Target, a GNAT acetyltransferase domain-containing protein from Butyrivibrio: MDIKLVSENEIDNALDLIIRVFMEFEAPDYSEEGVDSFVNDIIKNDDFRRGCLTGQFKMYGAFDGKKIVAVMTMRKTSHIMLAFVDRDYQRQGIGKRLFEYICNDIRSNNDDIYEITVNSSPYGEKFYTSLRFIRISEEQEKHGIKYIPMVYKLKEFNRY

Starting design, a 92-residue minibinder: MTKEEEIEYIKFVIKRVKKKLKEVEEDNDSEYYIPASYQVAIDLDRVPNLEKYPELLELKEEALKAKSKEELIKVIKKIIKKLEEILKELEK

Here is the predicted structure of the unmutated complex.
């Protein structure tokens, strides 16, 4: 299993993975408006694709040979925007390994990042809890998209 | 906690909240304010003796309840002003 930033020749497969997993596992908990917004206003949006290639968003992938099997995309370095694992690769610790890789990358390149945040789907909450994320507040909903804001403590600010 | 330590934590929080304000102002995504509001609340929890500042506690709740980018920007600016007032008092 190879973990790396998704390159230009890999990004369309990564985006297809996100849509497939979202449609199977998360879409049933969303309104039609929420599904349309996720797929068409985010994943298929050319500005998002460009942002992943220019570094505005950092899209990390886990690869089984050439096959991308998991994606986690970061915004503003420390906010998880997207996290999806291929159906056939779930429950094998791949998401955890991808997250740990990202944590190490953040620690290596940043002195001022203390936490990682996510607006988890209801489907995804158990995954983030298993990684030691905790809720910041109750489940929220906007534009037919349900989310649970959560935080992971990456390190402590302690000068004394 | 010494007074000097308290001052250092407040300066750290001011720096972080100012950075988040700039990020919210500059982001083209009208919904980025939502994760930003949670980060601001987390940073405010770093203020030593936060319970002694009821105005900051009120502003923290206003940030979490913000309904738009513009509303959050207004609340963050109030947070920064209050933090700077607290810092000035501590540095007397």
């Amino acid at each position: 299993m190879d973990i790396k930033l998704v390159s230009e020749n890999e990004i369309d497969n990564a985006l297809d993975l996100i849509i497939r997993v979202f449609m199977e596992f998360e879409a049933p908990d969303y309104s039609e408006e929420g599904v349309d917004s996720f797929v068409n206003d985010i994943i298929k949006n050319d500005d998002f694709r460009r942002g992943c290639l220019t570094g505005q968003f950092k899209m990390y992938g886990a690869f089984d040979g050439k096959k991308i099997v998991a994606v986690m995309t970061m915004r503003k370095t420390s906010h998880i925007m997207l996290a999806f694992v291929d159906r056939d690769y779930q429950r094998q610790g791949i998401g955890k390994r991808l997250f740990e890789y990202i944590c190490n990358d953040i620690r290596s390149n940043n002195d001022d990042i203390y936490e990682i945040t996510v607006n988890s789907s209801p489907y995804g909450e158990k995954f983030y809890t298993s990684l030691r994320f905790i809720r910041i507040s109750e489940e929220q909903e906007k534009h037919g998209i349900k989310y649970i804001p959560m935080v992971y403590k990456l390190k402590e600010f302690n000068r004394y | 906690m010494t007074k000097e330590e308290e001052i250092e934590y407040i300066k750290f929080v001011i720096k972080r909240v100012k950075k988040k304000l700039k990020e919210v102002e500059e982001d083209n995504d009208s919904e980025y304010y939502i994760p930003a509001s949670y980060q601001v609340a987390i940073d405010l929890d770093r203020v030593p003796n936060l319970e002694k500042y009821p105005e900051l506690l009120e502003l923290k709740e206003e940030a979490l309840k913000a309904k738009s980018k513009e509303e959050l920007i207004k609340v963050i600016k109030k947070i920064i002003k209050k933090l700077e007032e607290i810092l000035k008092e501590l540095e007397k």

The site lay across the target's strands and neighbouring loops. It included a basic pair, Arg75 and Lys76, the acidic Asp112 and Glu115, and a hydrophobic patch of Ile136, Pro149 and Val151. The binder faced it with its first two helices and the loop between them.

All structures and outcomes here were computed, not measured. Each step made one or two swaps in the best design so far, and only predicted improvements were carried forward.

## Step 1: Lys19Glu

As a variant of the starting design, Lys19Glu was predicted to be about as effective a binder. In helix 1, Lys19 had formed a salt bridge with the target's Asp112, and glutamate put a like charge there instead. The tolerated reversal suggested that this bridge contributed little. Lys19 stayed.

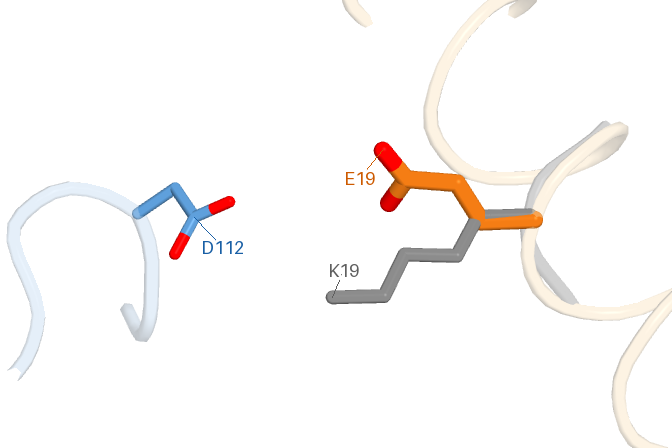
Lys19Glu beside the target's Asp112, with the old side chain gray, the new one orange and the target blue. Dashes in these pictures mark polar contacts in a single prediction; the text goes by what most predictions agree on, which may be fewer bonds.

## Step 2: Glu8Ser and Glu31Asp

With Glu8Ser and Glu31Asp present, predicted binding was diminished. Glu8, in helix 1, had packed against the target's Arg159 and Tyr160, making a salt bridge to the first and a hydrogen bond to the second. Serine kept only the Tyr160 contacts. In helix 2, the shorter Asp31 lost a glancing contact with the target's Lys142 and His143. Either swap could have been responsible, and both were dropped.

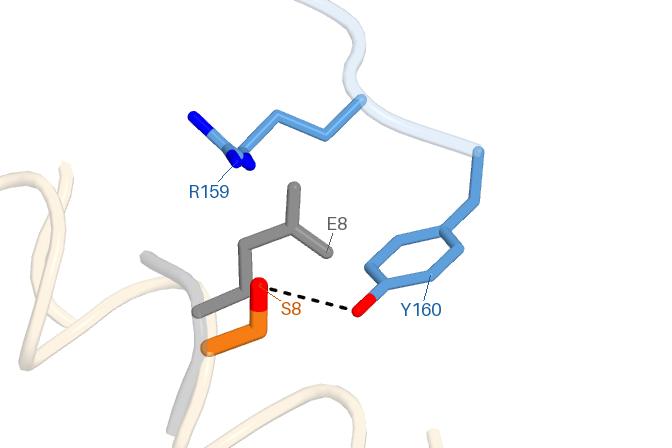
Glu8Ser with the target's Arg159 and Tyr160.

## Step 3: Asp43His

In the Asp43His variant, modelled binding was about as strong as before. Histidine removed a negative charge on helix 2 near the target's Glu115 but found no lasting partner. Meanwhile, the binder's Arg16 moved its salt bridge from Glu115 to Asp112. Relieving the repulsion apparently brought no net benefit, and Asp43 remained.

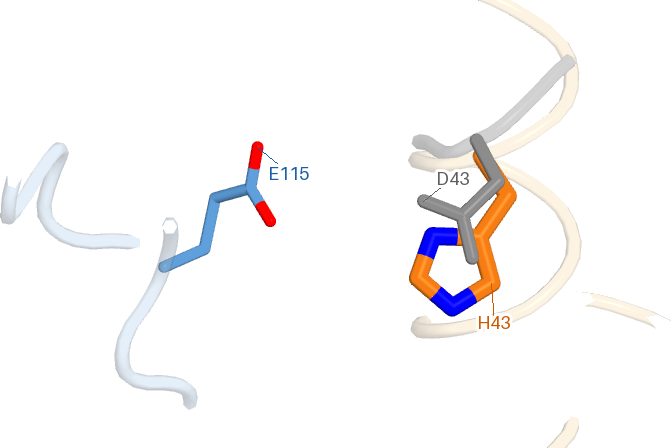
Asp43His near the target's Glu115.

## Step 4: Tyr33His

Tyr33His on the binder decreased the predicted affinity. This helix 2 tyrosine had hydrogen-bonded to the target's Lys142, which the shorter histidine probably could not reach. Farther away, the binder's Glu8 lost its salt bridge to Arg159, and its Tyr9 lost a hydrogen bond to the target's Phe157 backbone. The swap was discarded.

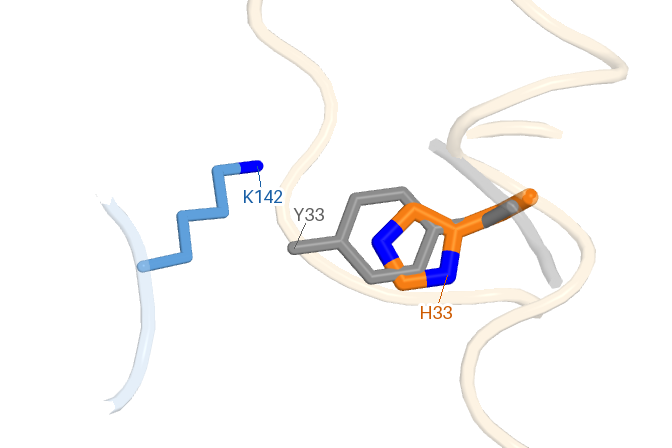
Tyr33His with the target's Lys142.

## Step 5: Asp29Arg

When Asp29Arg was introduced, predicted binding weakened sharply. Asp29, in the loop between helices 1 and 2, had rested against the target's Arg75 in a salt bridge. The variant could not be placed reliably on the target, so its contacts were unknown. A positive charge facing Arg75 and Lys76 plausibly turned attraction into repulsion. The starting design remained the best so far.

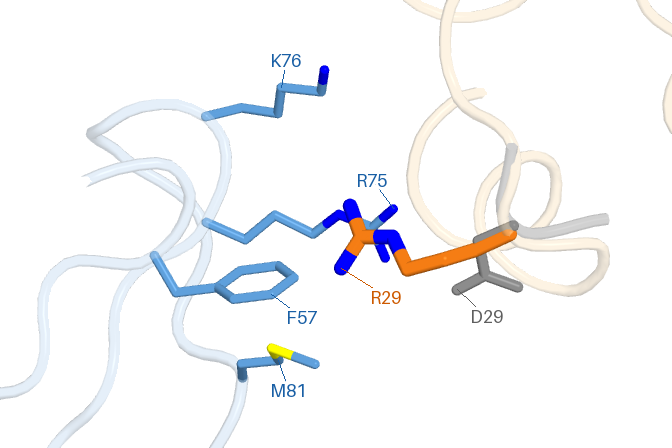
Asp29Arg laid onto the earlier design's pose, with the target's Phe57, Arg75, Lys76 and Met81.

## Step 6: Glu31Tyr

As a variant of the best design so far, Glu31Tyr was predicted to be a stronger binder. Glutamate had only grazed the target's Lys142 and His143, whereas tyrosine packed against His143, offering a broad surface to the histidine ring.

The binder also gained hydrogen bonds from Tyr33 to His143 and from its Leu64 backbone to Lys142, while Tyr9 lost its bond to Phe157. A closer fit around His143 probably explained the gain. Tyr31 was carried forward.

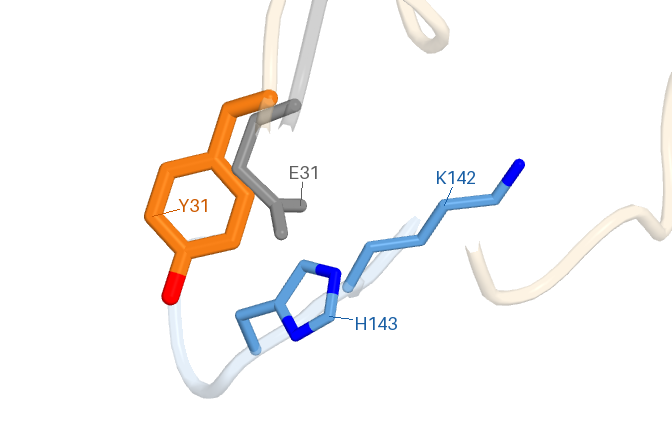
Glu31Tyr with the target's Lys142 and His143.

## Step 7: Glu8Ala and Arg16Gln

In the presence of Glu8Ala and Arg16Gln, computed binding was enhanced. By now Glu8 only brushed the target's Arg159, so alanine had little to lose. Also in helix 1, Gln16 preserved arginine's hydrogen bond to the target's Asp112 backbone but gave up the salt bridge to Glu115.

The binder's Lys19, Asp27 and Gln39 gained packing against Asp112, Lys76 and Thr117, respectively, although its Ala66 backbone lost a hydrogen bond to Lys142. The benefit may have been indirect, and neither swap could be credited alone. Both joined Tyr31 in the best design so far.

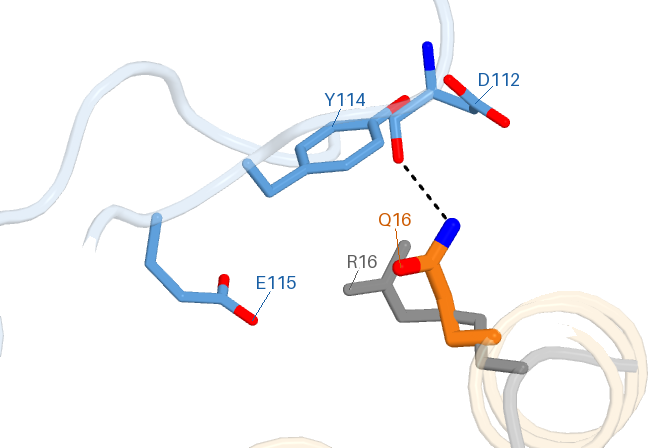
Arg16Gln with the target's Asp112, Tyr114 and Glu115.

## Step 8: Lys67Asp

The Lys67Asp variant was predicted to hold the target about as tightly as the best design so far. This loop lysine had made no persistent contact, and aspartate only skimmed the target's His143. The position seemed too peripheral for its charge to matter, and Lys67 stayed.

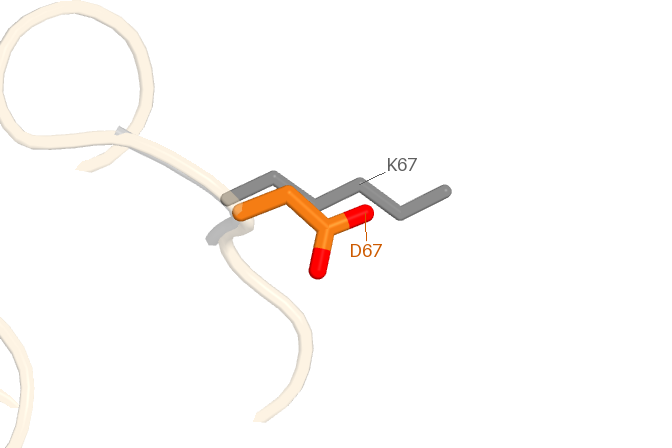
Lys67Asp, with no target residue close enough to be drawn.

## Step 9: Asp29Val and Tyr38Met

With Asp29Val and Tyr38Met on the binder, predicted affinity fell steeply. Valine traded the salt bridge with the target's Arg75 for packing against Phe48 and Phe57. In helix 2, Tyr38 had lain against the target's Ile136, Tyr147 and Pro149 and hydrogen-bonded to Tyr147, while methionine reached only Thr117 and Pro149.

The binder's Asp27 also lost its salt bridge to Lys76. Charge pairing and aromatic packing were disturbed together, so their costs could not be separated. Neither swap was kept.

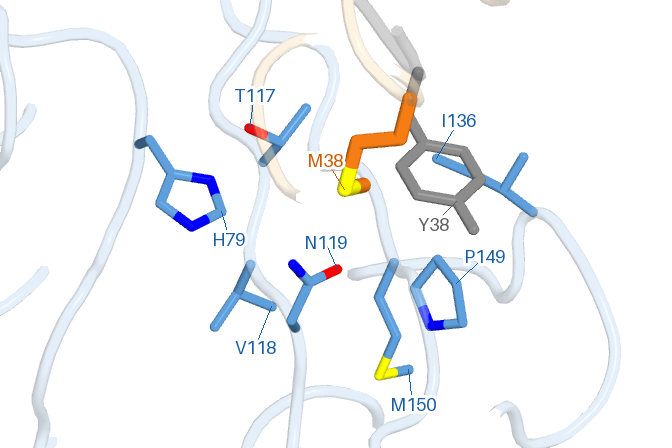
Tyr38Met among target residues including Thr117, Ile136 and Pro149.

## Step 10: Pro35Asp

Introducing Pro35Asp weakened the modelled binding. Pro35, in helix 2, had packed against the target's His79. Aspartate retained that contact and added hydrogen bonds to His79 and Asn119, but the binder's Lys19 and Gln39 lost their packing. Stripping water from a carboxylate may have cost more than the new bonds repaid, or proline's rigidity may have helped position the helix. Pro35 stayed.

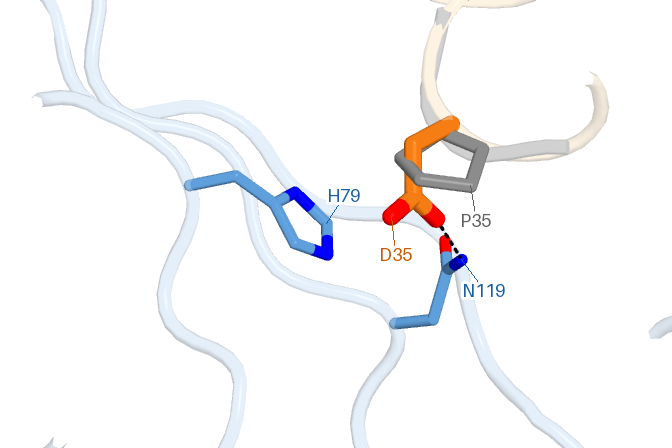
Pro35Asp with the target's His79 and Asn119.

## Step 11: Arg46Met

Arg46Met was predicted to be a far weaker binder than the best design so far. Arg46, in helix 2, had formed a salt bridge with the target's Glu115, which neutral methionine could not replace. No reliable bound arrangement emerged. With Arg16 already gone, the swap probably left Glu115 without a positive partner and still close to the binder's Asp43. Arg46 was retained.

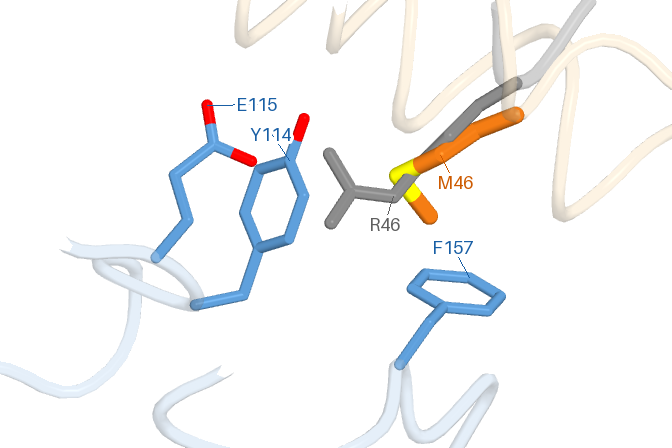
Arg46Met with the target's Tyr114, Glu115 and Phe157.

## Step 12: Ala8Glu and Pro35Ile

With Ala8Glu and Pro35Ile present, binding was computed to be diminished. The restored Glu8 scarcely reached the target's Phe157, and Ile35 packed against His79 as proline had. The binder's Tyr9 regained its hydrogen bond, but Lys19 and Gln39 lost their packing, as in step 10. That resemblance hinted at a role for proline's shape, although the paired swaps left the cause open. Both were dropped.

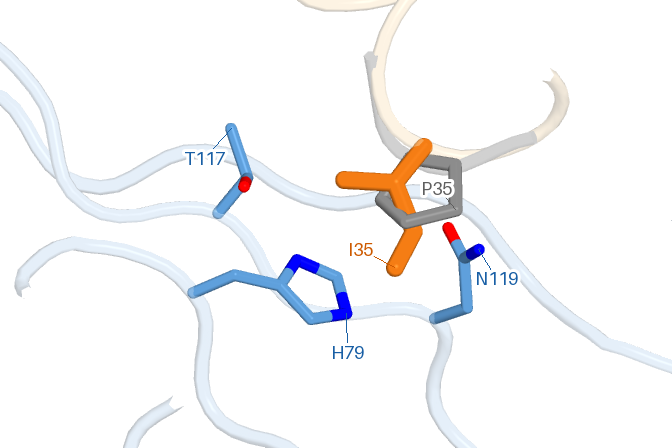
Pro35Ile with the target's His79, Thr117 and Asn119.

## Step 13: Ile42Ala

In the Ile42Ala variant, predicted binding was far weaker than in the best design so far. From helix 2, Ile42 had packed against the target's Glu115, Ile136 and Val151, whereas alanine made only faint contact with Glu115. The binder shifted, giving Tyr31 new contacts and separating Asp27 from the target's Lys76. Isoleucine's hydrophobic bulk seemed to seat the helix on the strands, and it stayed.

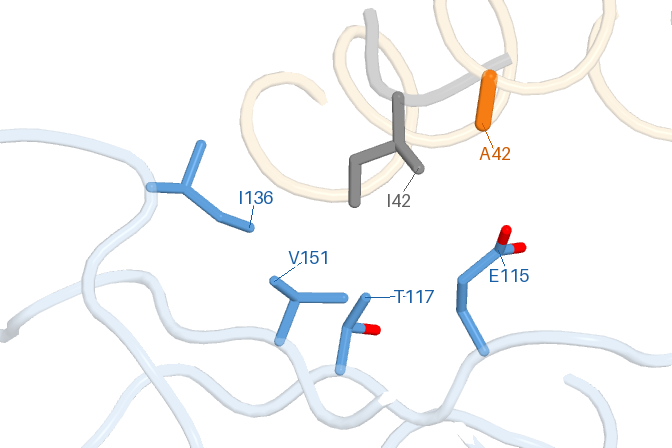
Ile42Ala with the target's Glu115, Thr117, Ile136 and Val151.

## Step 14: Asp27Gly and Asp29Gln

Asp27Gly and Asp29Gln together greatly decreased the expected affinity. Both loop aspartates had formed salt bridges with the target's Arg75, and Asp27 another with Lys76. The variant had no trustworthy placement on the target. Losing both charges was a likely cause, though glycine may also have loosened the loop. Neither swap was carried forward.

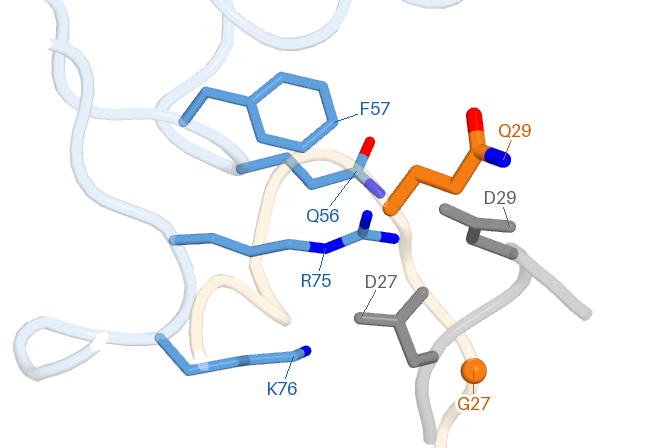
Asp27Gly and Asp29Gln laid onto the earlier design's pose, with the target's Gln56, Phe57, Arg75 and Lys76.

## Step 15: Tyr31Met

When Tyr31Met was introduced, predicted binding stayed about the same. Methionine packed against the target's His143 as tyrosine had, and the binder's Ala8 gained packing against Arg159. Position 31 thus appeared to favor a sizeable uncharged side chain, aromatic or not. Tyr31 remained.

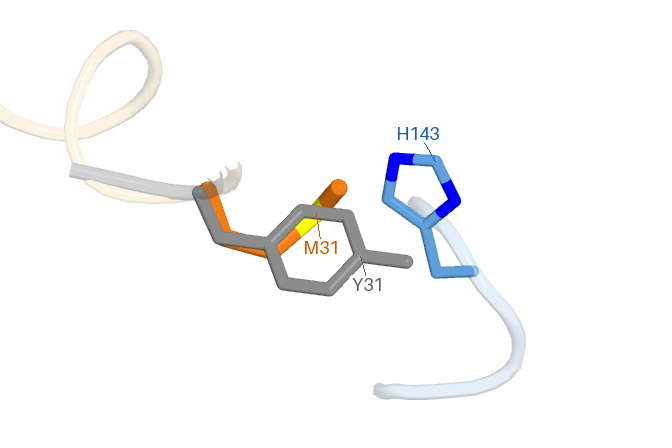
Tyr31Met with the target's His143.

## What the predictions favored

The best design overall carried Glu8Ala, Arg16Gln and Glu31Tyr: MTKEEEIAYIKFVIKQVKKKLKEVEEDNDSYYYIPASYQVAIDLDRVPNLEKYPELLELKEEALKAKSKEELIKVIKKIIKKLEEILKELEK

It was predicted to bind far better than the starting design, with a confidently modelled interface.

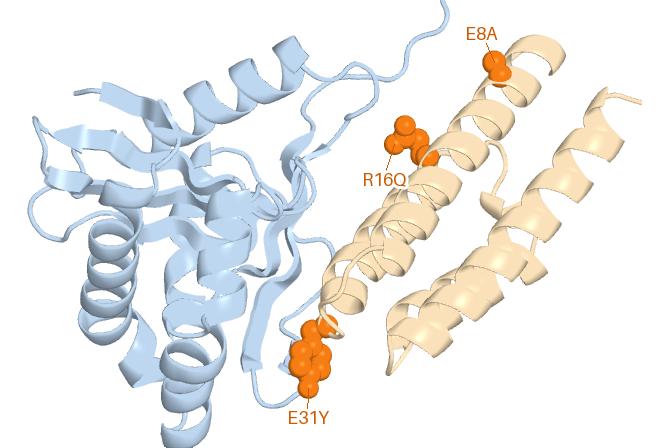
The final complex, with the target pale blue, the binder pale orange and the side chains from Glu8Ala, Arg16Gln and Glu31Tyr as orange spheres.

The predictions favored complementary charges in two places: the binder's acidic Asp27 and Asp29 facing Arg75 and Lys76, and its basic Arg46 facing Glu115. Between them, helix 2 did best with hydrophobic bulk at position 42 against Ile136 and Val151, proline at 35 against His79, a hydrogen-bonding tyrosine at 33, and tyrosine or methionine at 31 against His143. Tyr38 also covered part of the hydrophobic patch, although, like Asp27, it was never changed alone.

Ala8 and Gln16 were favored as a pair, while binder positions 19, 43 and 67 tolerated the changes of charge tried. The predictions argued against stripping acids from the loop, neutralizing Arg46, shrinking Ile42, or trading Pro35 for a charged side chain, even one that added hydrogen bonds.